Side-chain swaps in a minibinder against a DUF2190 family protein

The target is a DUF2190 family protein from Hyphomicrobiales, and the sequence used here may be a single domain of it.

Target sequence: MPTSFHNKVSLQGFHFEDSLFTFKLANGITKADEGKAVAFGAAANTVKLVGDGDAIIGRLEVVEDRKVEGQLVGTVALRFINTLPKGAGETITIGQSVCGDGTAGAVRAKVVADDDYGKYNIVVEVLATEVVVAQV

Starting binder, a 71-residue minibinder: SLSPMEAPEKLIGAIIKDAKALVKKEFPGKLSKQEARELIVNGILKYMGMGMNDKDEIVREIKKDIEEYLQ

Modelled complex:
């Protein structure tokens, strides 16, 4: 059973299919970037890989190169419980919130935490090169 | 200055650790990793959102939620 359909348990009542949105992708993003954290890009309806200190809007799930239309688009999960790349040399612990790291699309623990602008997120597991983050 | 969210991070981390241990001990093989993560996180947000601030109390309520999910 996909966890995205357990509305009986969720305080917030979201389903994963309700959290998937299509965005234009900043130039340079490829299928190799699937699973990385994204932030709003400069252009309308566009996301980029997170940079240092960026609020995470979502996780890049699918990259589509729509060659006929000349458009690079991606499916972004705005709510998720899944892996994000951990910035090299970063110390992240369970219970912390994350933001973008200096490595594009990777994350680090927030050190300036008065951000009410973004979605709330929580580290639930720490792995060697990734962290599992809940953004619900 | 510290935000209200920074003060709860240690509590949230402790709840997550204890709830994961609970799942392993009392519900072995009953939940996928993703199911456990979702039940734990949703429980934390629900019970802390209701004003609970005691780790053991929150973990007990998460256990009840897991039992309901599995029945």
């Amino acid at each position: 059973m996909p966890t995205s359909f357990h509305n009986k348990v969720s305080l917030q009542g979201f389903h994963f299919e309700d959290s998937l949105f299509t965005f234009k992708l900043a130039n340079g993003i490829t299928k190799a970037d699937e699973g990385k954290a994204v932030a709003f890009g400069a252009a309308a309806n566009t996301v980029k890989l997170v940079g240092d200190g960026d609020a995470i809007i979502g996780r890049l799930e699918v990259v589509e190169d729509r060659k006929v239309e000349g458009q690079l688009v991606g499916t972004v999960a705005l709510r998720f419980i899944n892996t994000l790349p951990k910035g090299a040399g970063e110390t992240i612990t369970i219970g912390q919130s994350v933001c973008g790291d200096g490595t594009a699309g990777a994350v680090r623990a927030k050190v300036v935490a008065d951000d009410d602008y973004g979605k709330y997120n929580i580290v639930v597991e720490v792995l060697a090169t990734e962290v599992v983050v809940a953004q619900v | 200055s510290l935000s209200p969210m920074e003060a709860p991070e240690k509590l949230i981390g402790a709840i997550i650790k204890d709830a994961k241990a609970l799942v392993k001990k009392e519900f072995p093989g009953k939940l996928s990793k993703q199911e456990a993560r979702e039940l734990i996180v949703n429980g934390i947000l629900k019970y802390m959102g209701m004003g609970m601030n005691d780790k053991d109390e929150i973990v007990r309520e998460i256990k009840k939620d897991i039992e309901e999910y599995l029945q």

The site on the target is a largely hydrophobic surface. Strands supply Ile81, the stretch from Ile122 to Glu125, Val132 and Ala134, while nearby loops add Phe14, Ile94, Gly95, Gln96, Tyr120 and Val136. The binder meets this surface with its first two helices. Each mutant carries one swap and is compared with the best design so far. All structures and outcomes here come from a prediction model rather than from measurement, and real binding may differ.

Mutant 1. Binder Lys17 to Leu. In the starting design, this helix 1 lysine rests against target Ile94. The swap is expected to enhance affinity, and the mutant becomes the best design so far. Leu17 only grazes Ile94, and the binder shifts on the target, so closer packing at this position does not explain the gain. Leucine may suit the nonpolar surroundings better than a charged residue, or the benefit may come from the adjusted pose.

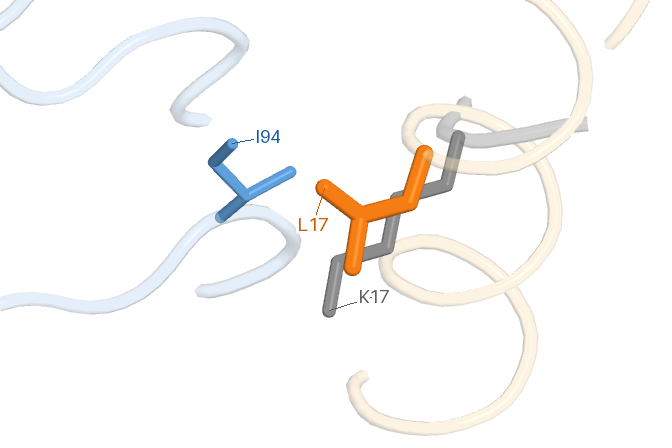
Binder Lys17 to Leu beside target Ile94, with the old side chain in gray, the new one in orange and target residues in blue. Each close-up shows one of several predicted models, with close polar atoms joined by dashes; the text goes by what most predictions agree on, which may be fewer bonds.

Mutant 2. Binder Lys20 to Leu. One turn further along helix 1, Lys20 makes a hydrogen bond to the backbone of target Val124. Binding is predicted to weaken sharply, and the lysine stays. The model finds no reliable placement for the mutant. A leucine side chain cannot donate a hydrogen bond, so the swap probably removes an anchor that holds helix 1 against the target strand.

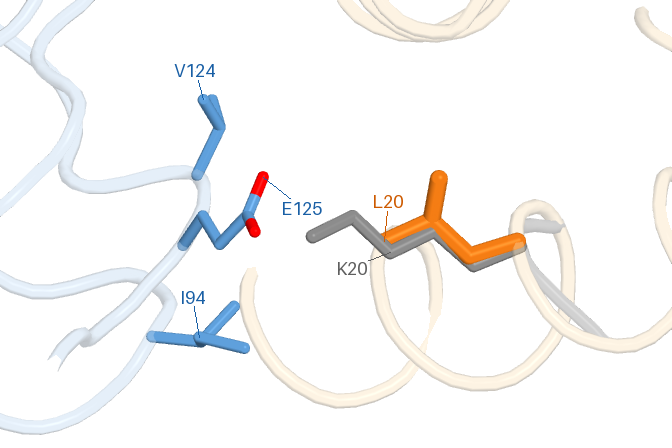
Binder Lys20 to Leu, overlaid on the earlier design's pose, with target Ile94, Val124 and Glu125.

Mutant 3. Binder Glu9 to Gly. Near the start of helix 1, Glu9 lies against target Gly95 and Gln96. This change is computed to be strongly unfavorable and is dropped. No dependable bound arrangement emerges. Glycine has no side chain to cover the target loop, and its flexibility tends to destabilize helices. Either effect could account for the loss.

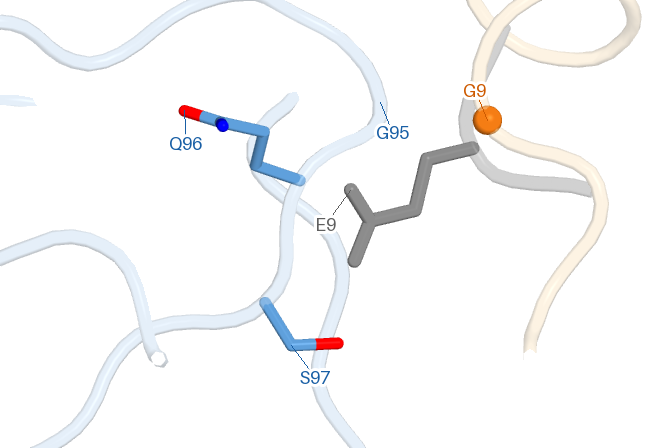
Binder Glu9 to Gly, superimposed on the earlier design's pose, with target Gly95, Gln96 and Ser97.

Mutant 4. Binder Glu38 to Asp. Glu38, on helix 2, packs against target Ile81. The swap is expected to reduce affinity greatly, so Glu38 is retained. The position of the binder becomes uncertain. Since aspartate keeps the charge but is one methylene shorter, reach is the likely issue: there is less carbon chain to lay against Ile81, and the carboxylate sits closer to the helix. Aspartate is also a poorer helix former.

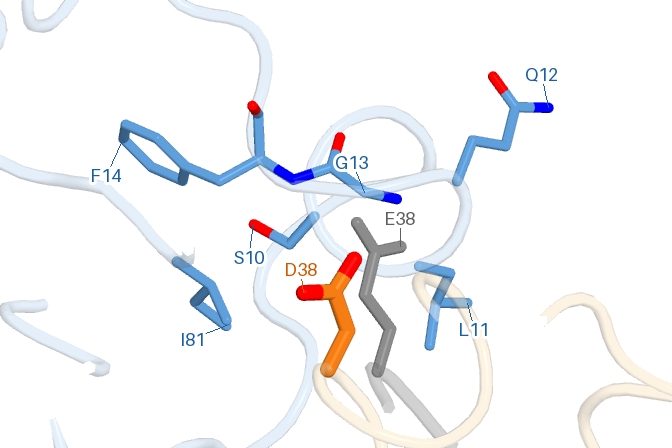
Binder Glu38 to Asp, with target residues including Gln12, Phe14 and Ile81.

Mutant 5. Binder Gly49 to Ile. This helix 2 glycine has no consistent contact with the target. The computed effect is highly unfavorable, and the swap is discarded. The model cannot settle on a complex, and there is no lost contact to explain why. One possibility is that a bulky, beta-branched side chain disturbs the binder's own structure where glycine fits easily.

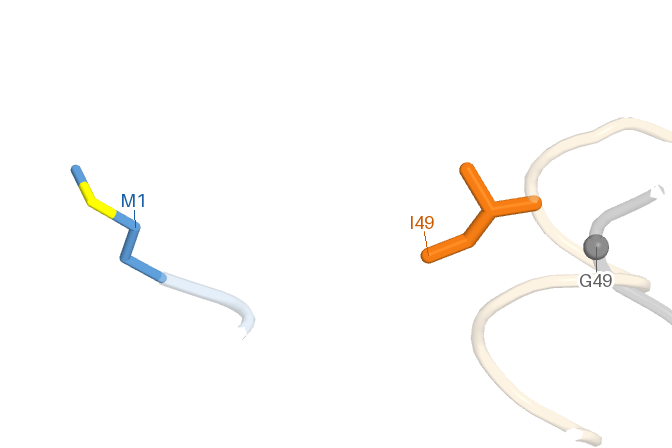
Binder Gly49 to Ile, shown with target Met1.

Mutant 6. Binder Leu45 to Lys. Leu45, on helix 2, touches target Tyr120 in the starting design and Val136 in the best design so far. Lysine here is predicted to weaken binding severely and is not kept. The mutant has no trustworthy docked position. The leucine faces a nonpolar patch, where a charged amine would probably give up its water without finding a partner.

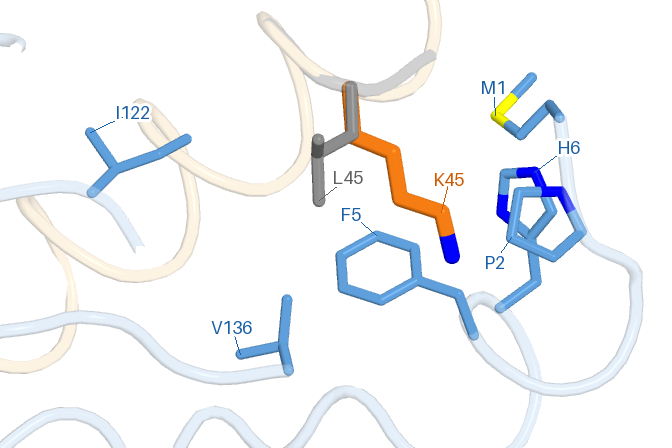
Binder Leu45 to Lys, laid over the earlier design's pose, with target residues including Phe5, Ile122 and Val136.

Mutant 7. Binder Lys20 to Phe. The lysine being replaced is again the one that bonds to the backbone of target Val124. A large drop in affinity is expected, and Lys20 remains. As with leucine, the binding geometry is left unresolved. An aromatic ring offers more nonpolar surface but no polar donor, which supports the idea that the hydrogen bond is what matters here.

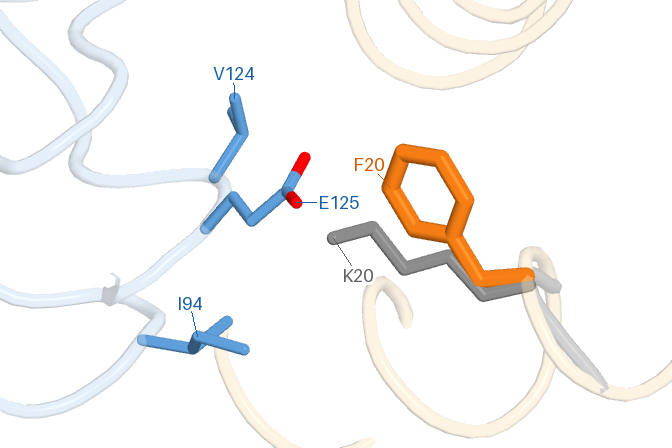
Binder Lys20 to Phe, overlaid on the earlier design's pose, with target Ile94, Val124 and Glu125.

Mutant 8. Binder Arg37 to Tyr. From helix 2, Arg37 lies across target Ile81, Val124 and Val132 and forms a salt bridge with Glu125. The swap is predicted to strengthen binding, and this mutant, carrying Leu17 and Tyr37, becomes the best design so far. Tyr37 covers the same hydrophobic residues, and it both packs against Glu125 and hydrogen bonds to it. The pose moves, and binder Lys33 gains a salt bridge with Glu125. The improvement may come from the ring's fit, or simply from removing the arginine and letting the binder resettle with Lys33 as the glutamate's partner.

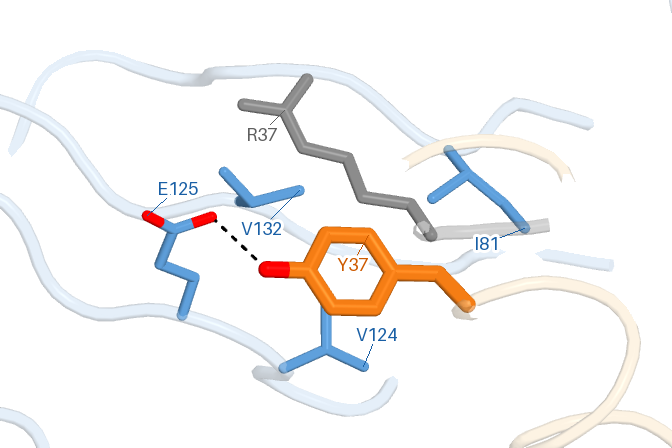
Binder Arg37 to Tyr among target Ile81, Val124, Glu125 and Val132.

Mutant 9. Binder Lys20 to Leu, now in the design containing Tyr37. Lys20 still has its hydrogen bond to the backbone of target Val124 in this background. Once more the swap is computed to be very unfavorable, and it is set aside. No credible pose is found. The new arrangement around Glu125 apparently cannot make up for losing the lysine.

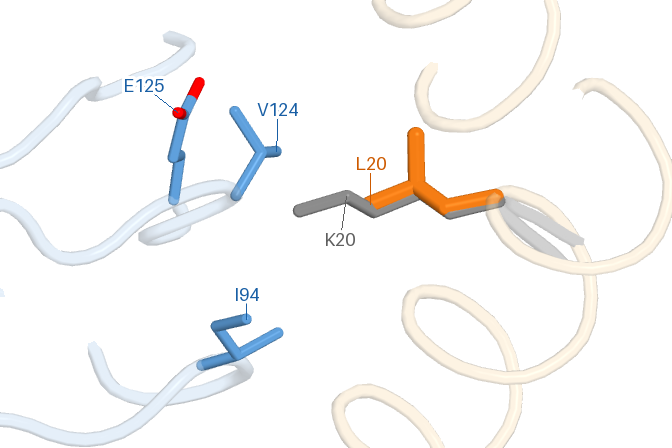
Binder Lys20 to Leu in the Tyr37 background, placed on the earlier design's pose, with target Ile94, Val124 and Glu125.

Mutant 10. Binder Met48 to Phe. Met48 sits on helix 2 and makes no lasting contact with the target. Phenylalanine is expected to reduce affinity substantially, so the methionine stays. The model is unsure where this mutant sits, and the contacts offer no explanation. A rigid ring may fit poorly in space that a flexible methionine can adapt to. Together with the Gly49 result, this suggests that this part of the helix resists added bulk.

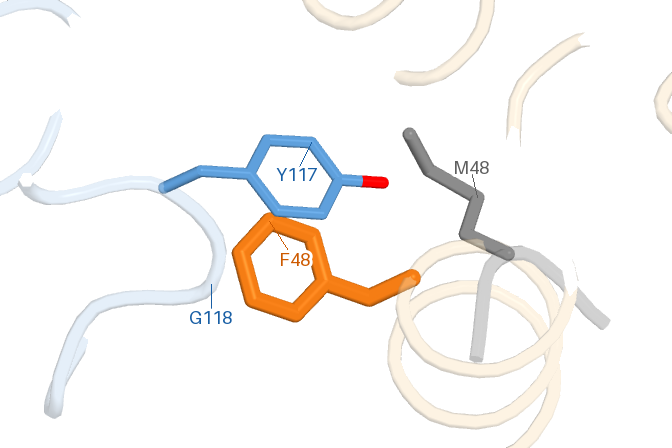
Binder Met48 to Phe, superimposed on the earlier design's pose, with target Tyr117 and Gly118.

Mutant 11. Binder Tyr37 to Asp. The tyrosine packs against target Ile81, Val124, Glu125 and Val132, and hydrogen bonds to Glu125. Predicted binding is essentially unchanged, and Tyr37 is kept. Asp37 touches only Ile81, and the binder shifts again. The contacts do not explain why so much can be lost at so little cost, especially with an acid placed near Glu125. The ring appears dispensable, so the gain in mutant 8 may owe more to the departure of arginine than to tyrosine itself.

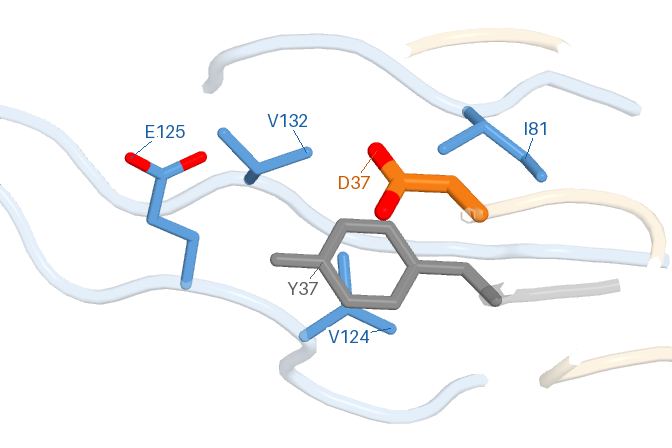
Binder Tyr37 to Asp, with target Ile81, Val124, Glu125 and Val132.

Mutant 12. Binder Val41 to Tyr. In the middle of the helix 2 contact face, Val41 sits against target Ala134. The swap is predicted to weaken binding markedly and is not carried forward. A well-defined complex no longer appears. Valine against alanine implies a close approach between the two proteins, and a tyrosine ring is probably too large for the gap.

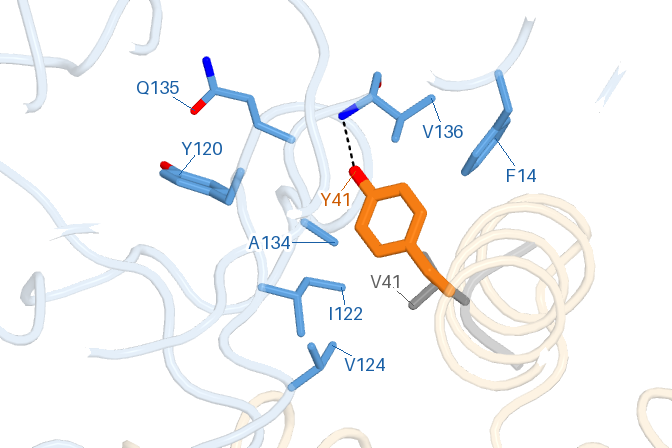
Binder Val41 to Tyr, with target residues including Ile122, Val124, Ala134 and Val136.

Mutant 13. Binder Lys33 to Asn. Lys33, on helix 2, holds the salt bridge to target Glu125 that appeared in mutant 8. The change is computed to be unfavorable, and the lysine is retained. Asn33 makes no persistent target contact, and the pose shifts. Short and neutral, asparagine presumably lacks both the reach and the charge to pair with the glutamate.

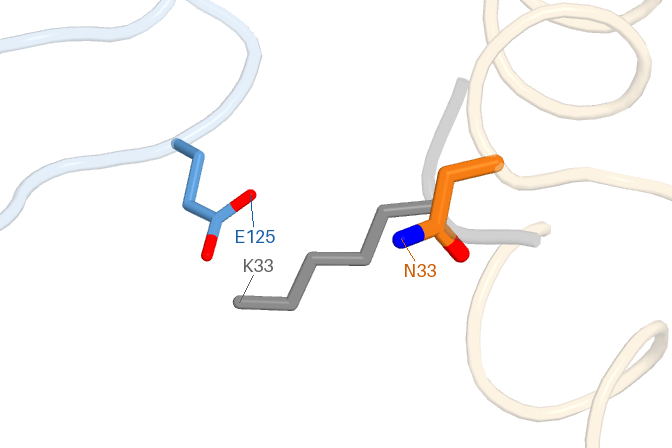
Binder Lys33 to Asn, shown with target Glu125.

Mutant 14. Binder Ile16 to Thr. On helix 1, Ile16 packs against target Ile94 and Val124. Affinity is expected to fall steeply, so Ile16 stays. Thr16 still touches the same residues, while the binder moves and its Glu9 picks up a hydrogen bond to target Gln96. The likely problem is the quality of the packing: threonine is smaller and brings a hydroxyl into a hydrophobic contact. The added hydrogen bond does not appear to compensate.

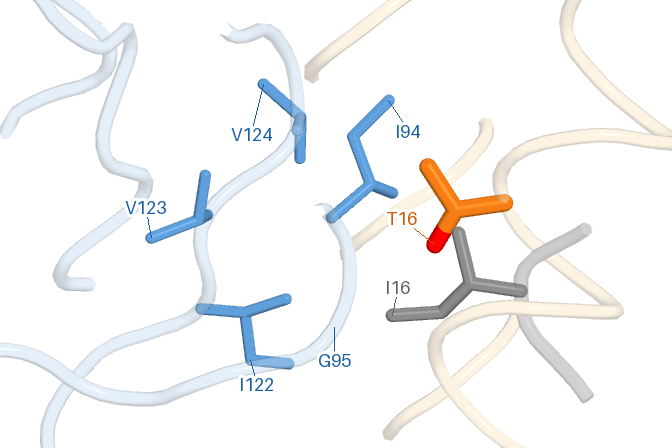
Binder Ile16 to Thr, with target residues including Ile94, Ile122 and Val124.

Mutant 15. Binder Pro8 to Arg. Pro8, early in helix 1, has no regular contact with the target. The swap is computed to be favorable, and Arg8 joins Leu17 and Tyr37 in the best design so far. The arginine only brushes target Tyr120, which seems too little to explain the gain. Proline lacks a backbone amide hydrogen and restricts helix geometry, so replacing it may help helix 1 present its neighboring side chains.

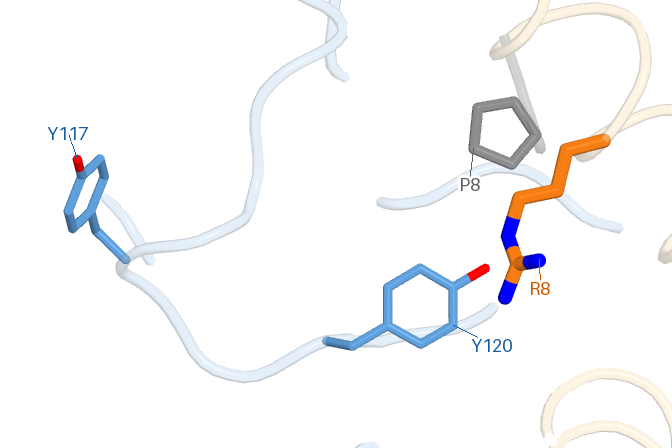
Binder Pro8 to Arg, with target Tyr117 and Tyr120.

Mutant 16. Binder Leu45 to Asn. In the best design so far, Leu45 rests on target Tyr120. The model predicts much weaker binding, and the swap is rejected. It gives no convincing placement for the binder. Asparagine is neutral and close to leucine in size, yet it fares poorly just as lysine does. The common cause is probably the loss of a hydrophobic side chain.

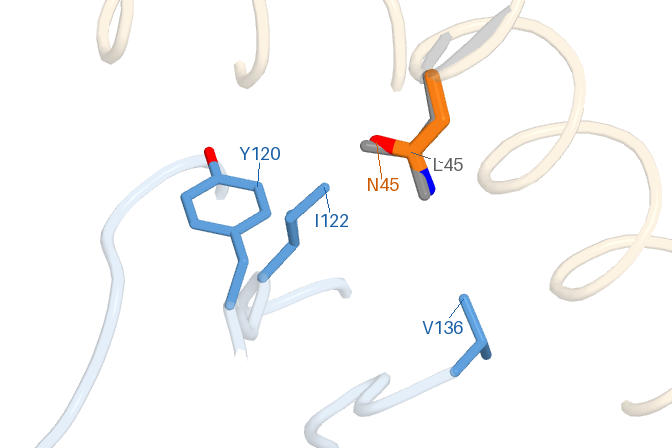
Binder Leu45 to Asn, laid over the earlier design's pose, with target Tyr120, Ile122 and Val136.

Mutant 17. Binder Gln34 to Asn. Gln34, on helix 2, hydrogen bonds to the backbone of target Ile81. The computed effect is neutral, and the design keeps Gln34. The shorter Asn34 loses that bond and makes only glancing contact with Ile81. This backbone hydrogen bond therefore seems to contribute little, unlike the one made by Lys20.

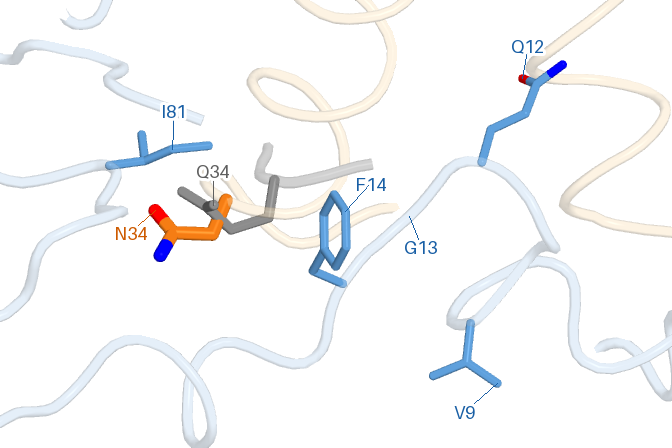
Binder Gln34 to Asn, with target residues including Gln12, Phe14 and Ile81.

Mutant 18. Binder Glu38 to Gln. Glu38 now lies against target Phe14 as well as Ile81. No appreciable change in affinity is expected, and the glutamate stays. Gln38 keeps those contacts and adds target Phe16, while binder Met5 comes to rest on target Val111 and Val112, all without a clear benefit. Glutamine preserves length and removes charge, whereas aspartate in mutant 4 does the reverse. Although the backgrounds differ, the comparison suggests that length matters more than charge here.

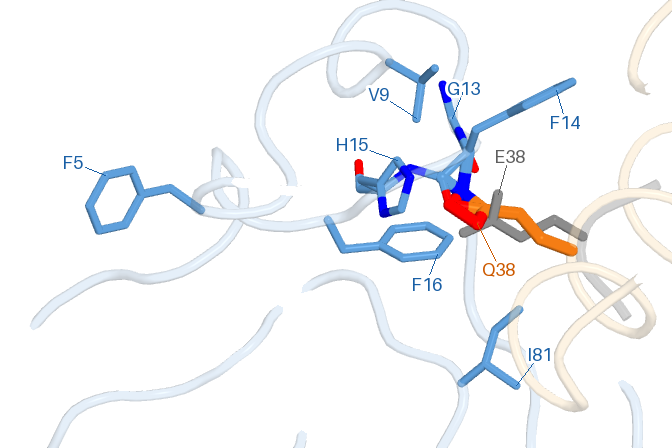
Binder Glu38 to Gln, with target residues including Phe14, Phe16 and Ile81.

The best design overall is mutant 15, which combines Lys17 to Leu, Arg37 to Tyr and Pro8 to Arg. It is predicted to bind far more strongly than the starting design, and its interface is modelled with confidence.

Final binder sequence: SLSPMEAREKLIGAIILDAKALVKKEFPGKLSKQEAYELIVNGILKYMGMGMNDKDEIVREIKKDIEEYLQ

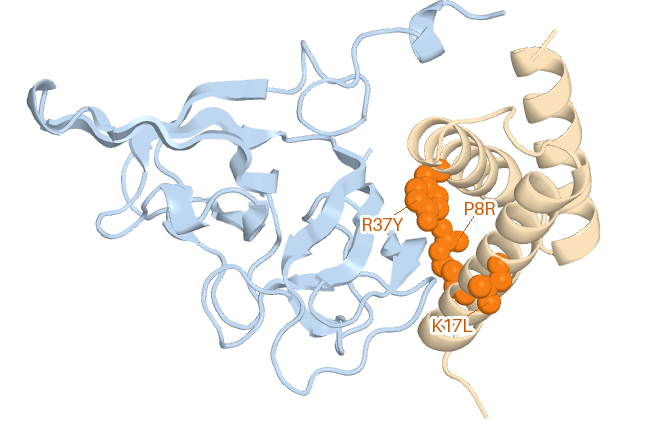
The whole final complex, with the target in pale blue, the binder in pale orange and the side chains that differ from the start as orange spheres.

For this target, the predictions favor a closely fitted hydrophobic face supported by well-placed lysines. On binder helix 1, they favor a fully nonpolar Ile16 against target Ile94 and Val124, and Lys20 to bond with the Val124 backbone. Glu9 is preferred to glycine over target Gly95 and Gln96. Binder Ile12 also packs on target Gly95 and Ile122, and binder Met5 on target Ala113, but neither is varied. Leu17 and Arg8 are favored at the margins despite their light contacts.

On binder helix 2, the predictions favor Lys33 to pair with target Glu125, a side chain of glutamate or glutamine length at position 38 against target Phe14 and Ile81, a compact Val41 opposite target Ala134, and a hydrophobic Leu45 near target Tyr120 and Val136. Positions 34 and 37 look more forgiving, though tyrosine is preferred to arginine at 37. The changes the predictions most disfavor are nonpolar replacements for Lys20, polar residues at 16 or 45, glycine at 9, a shortened side chain at 38, and added bulk at 41, 48 or 49.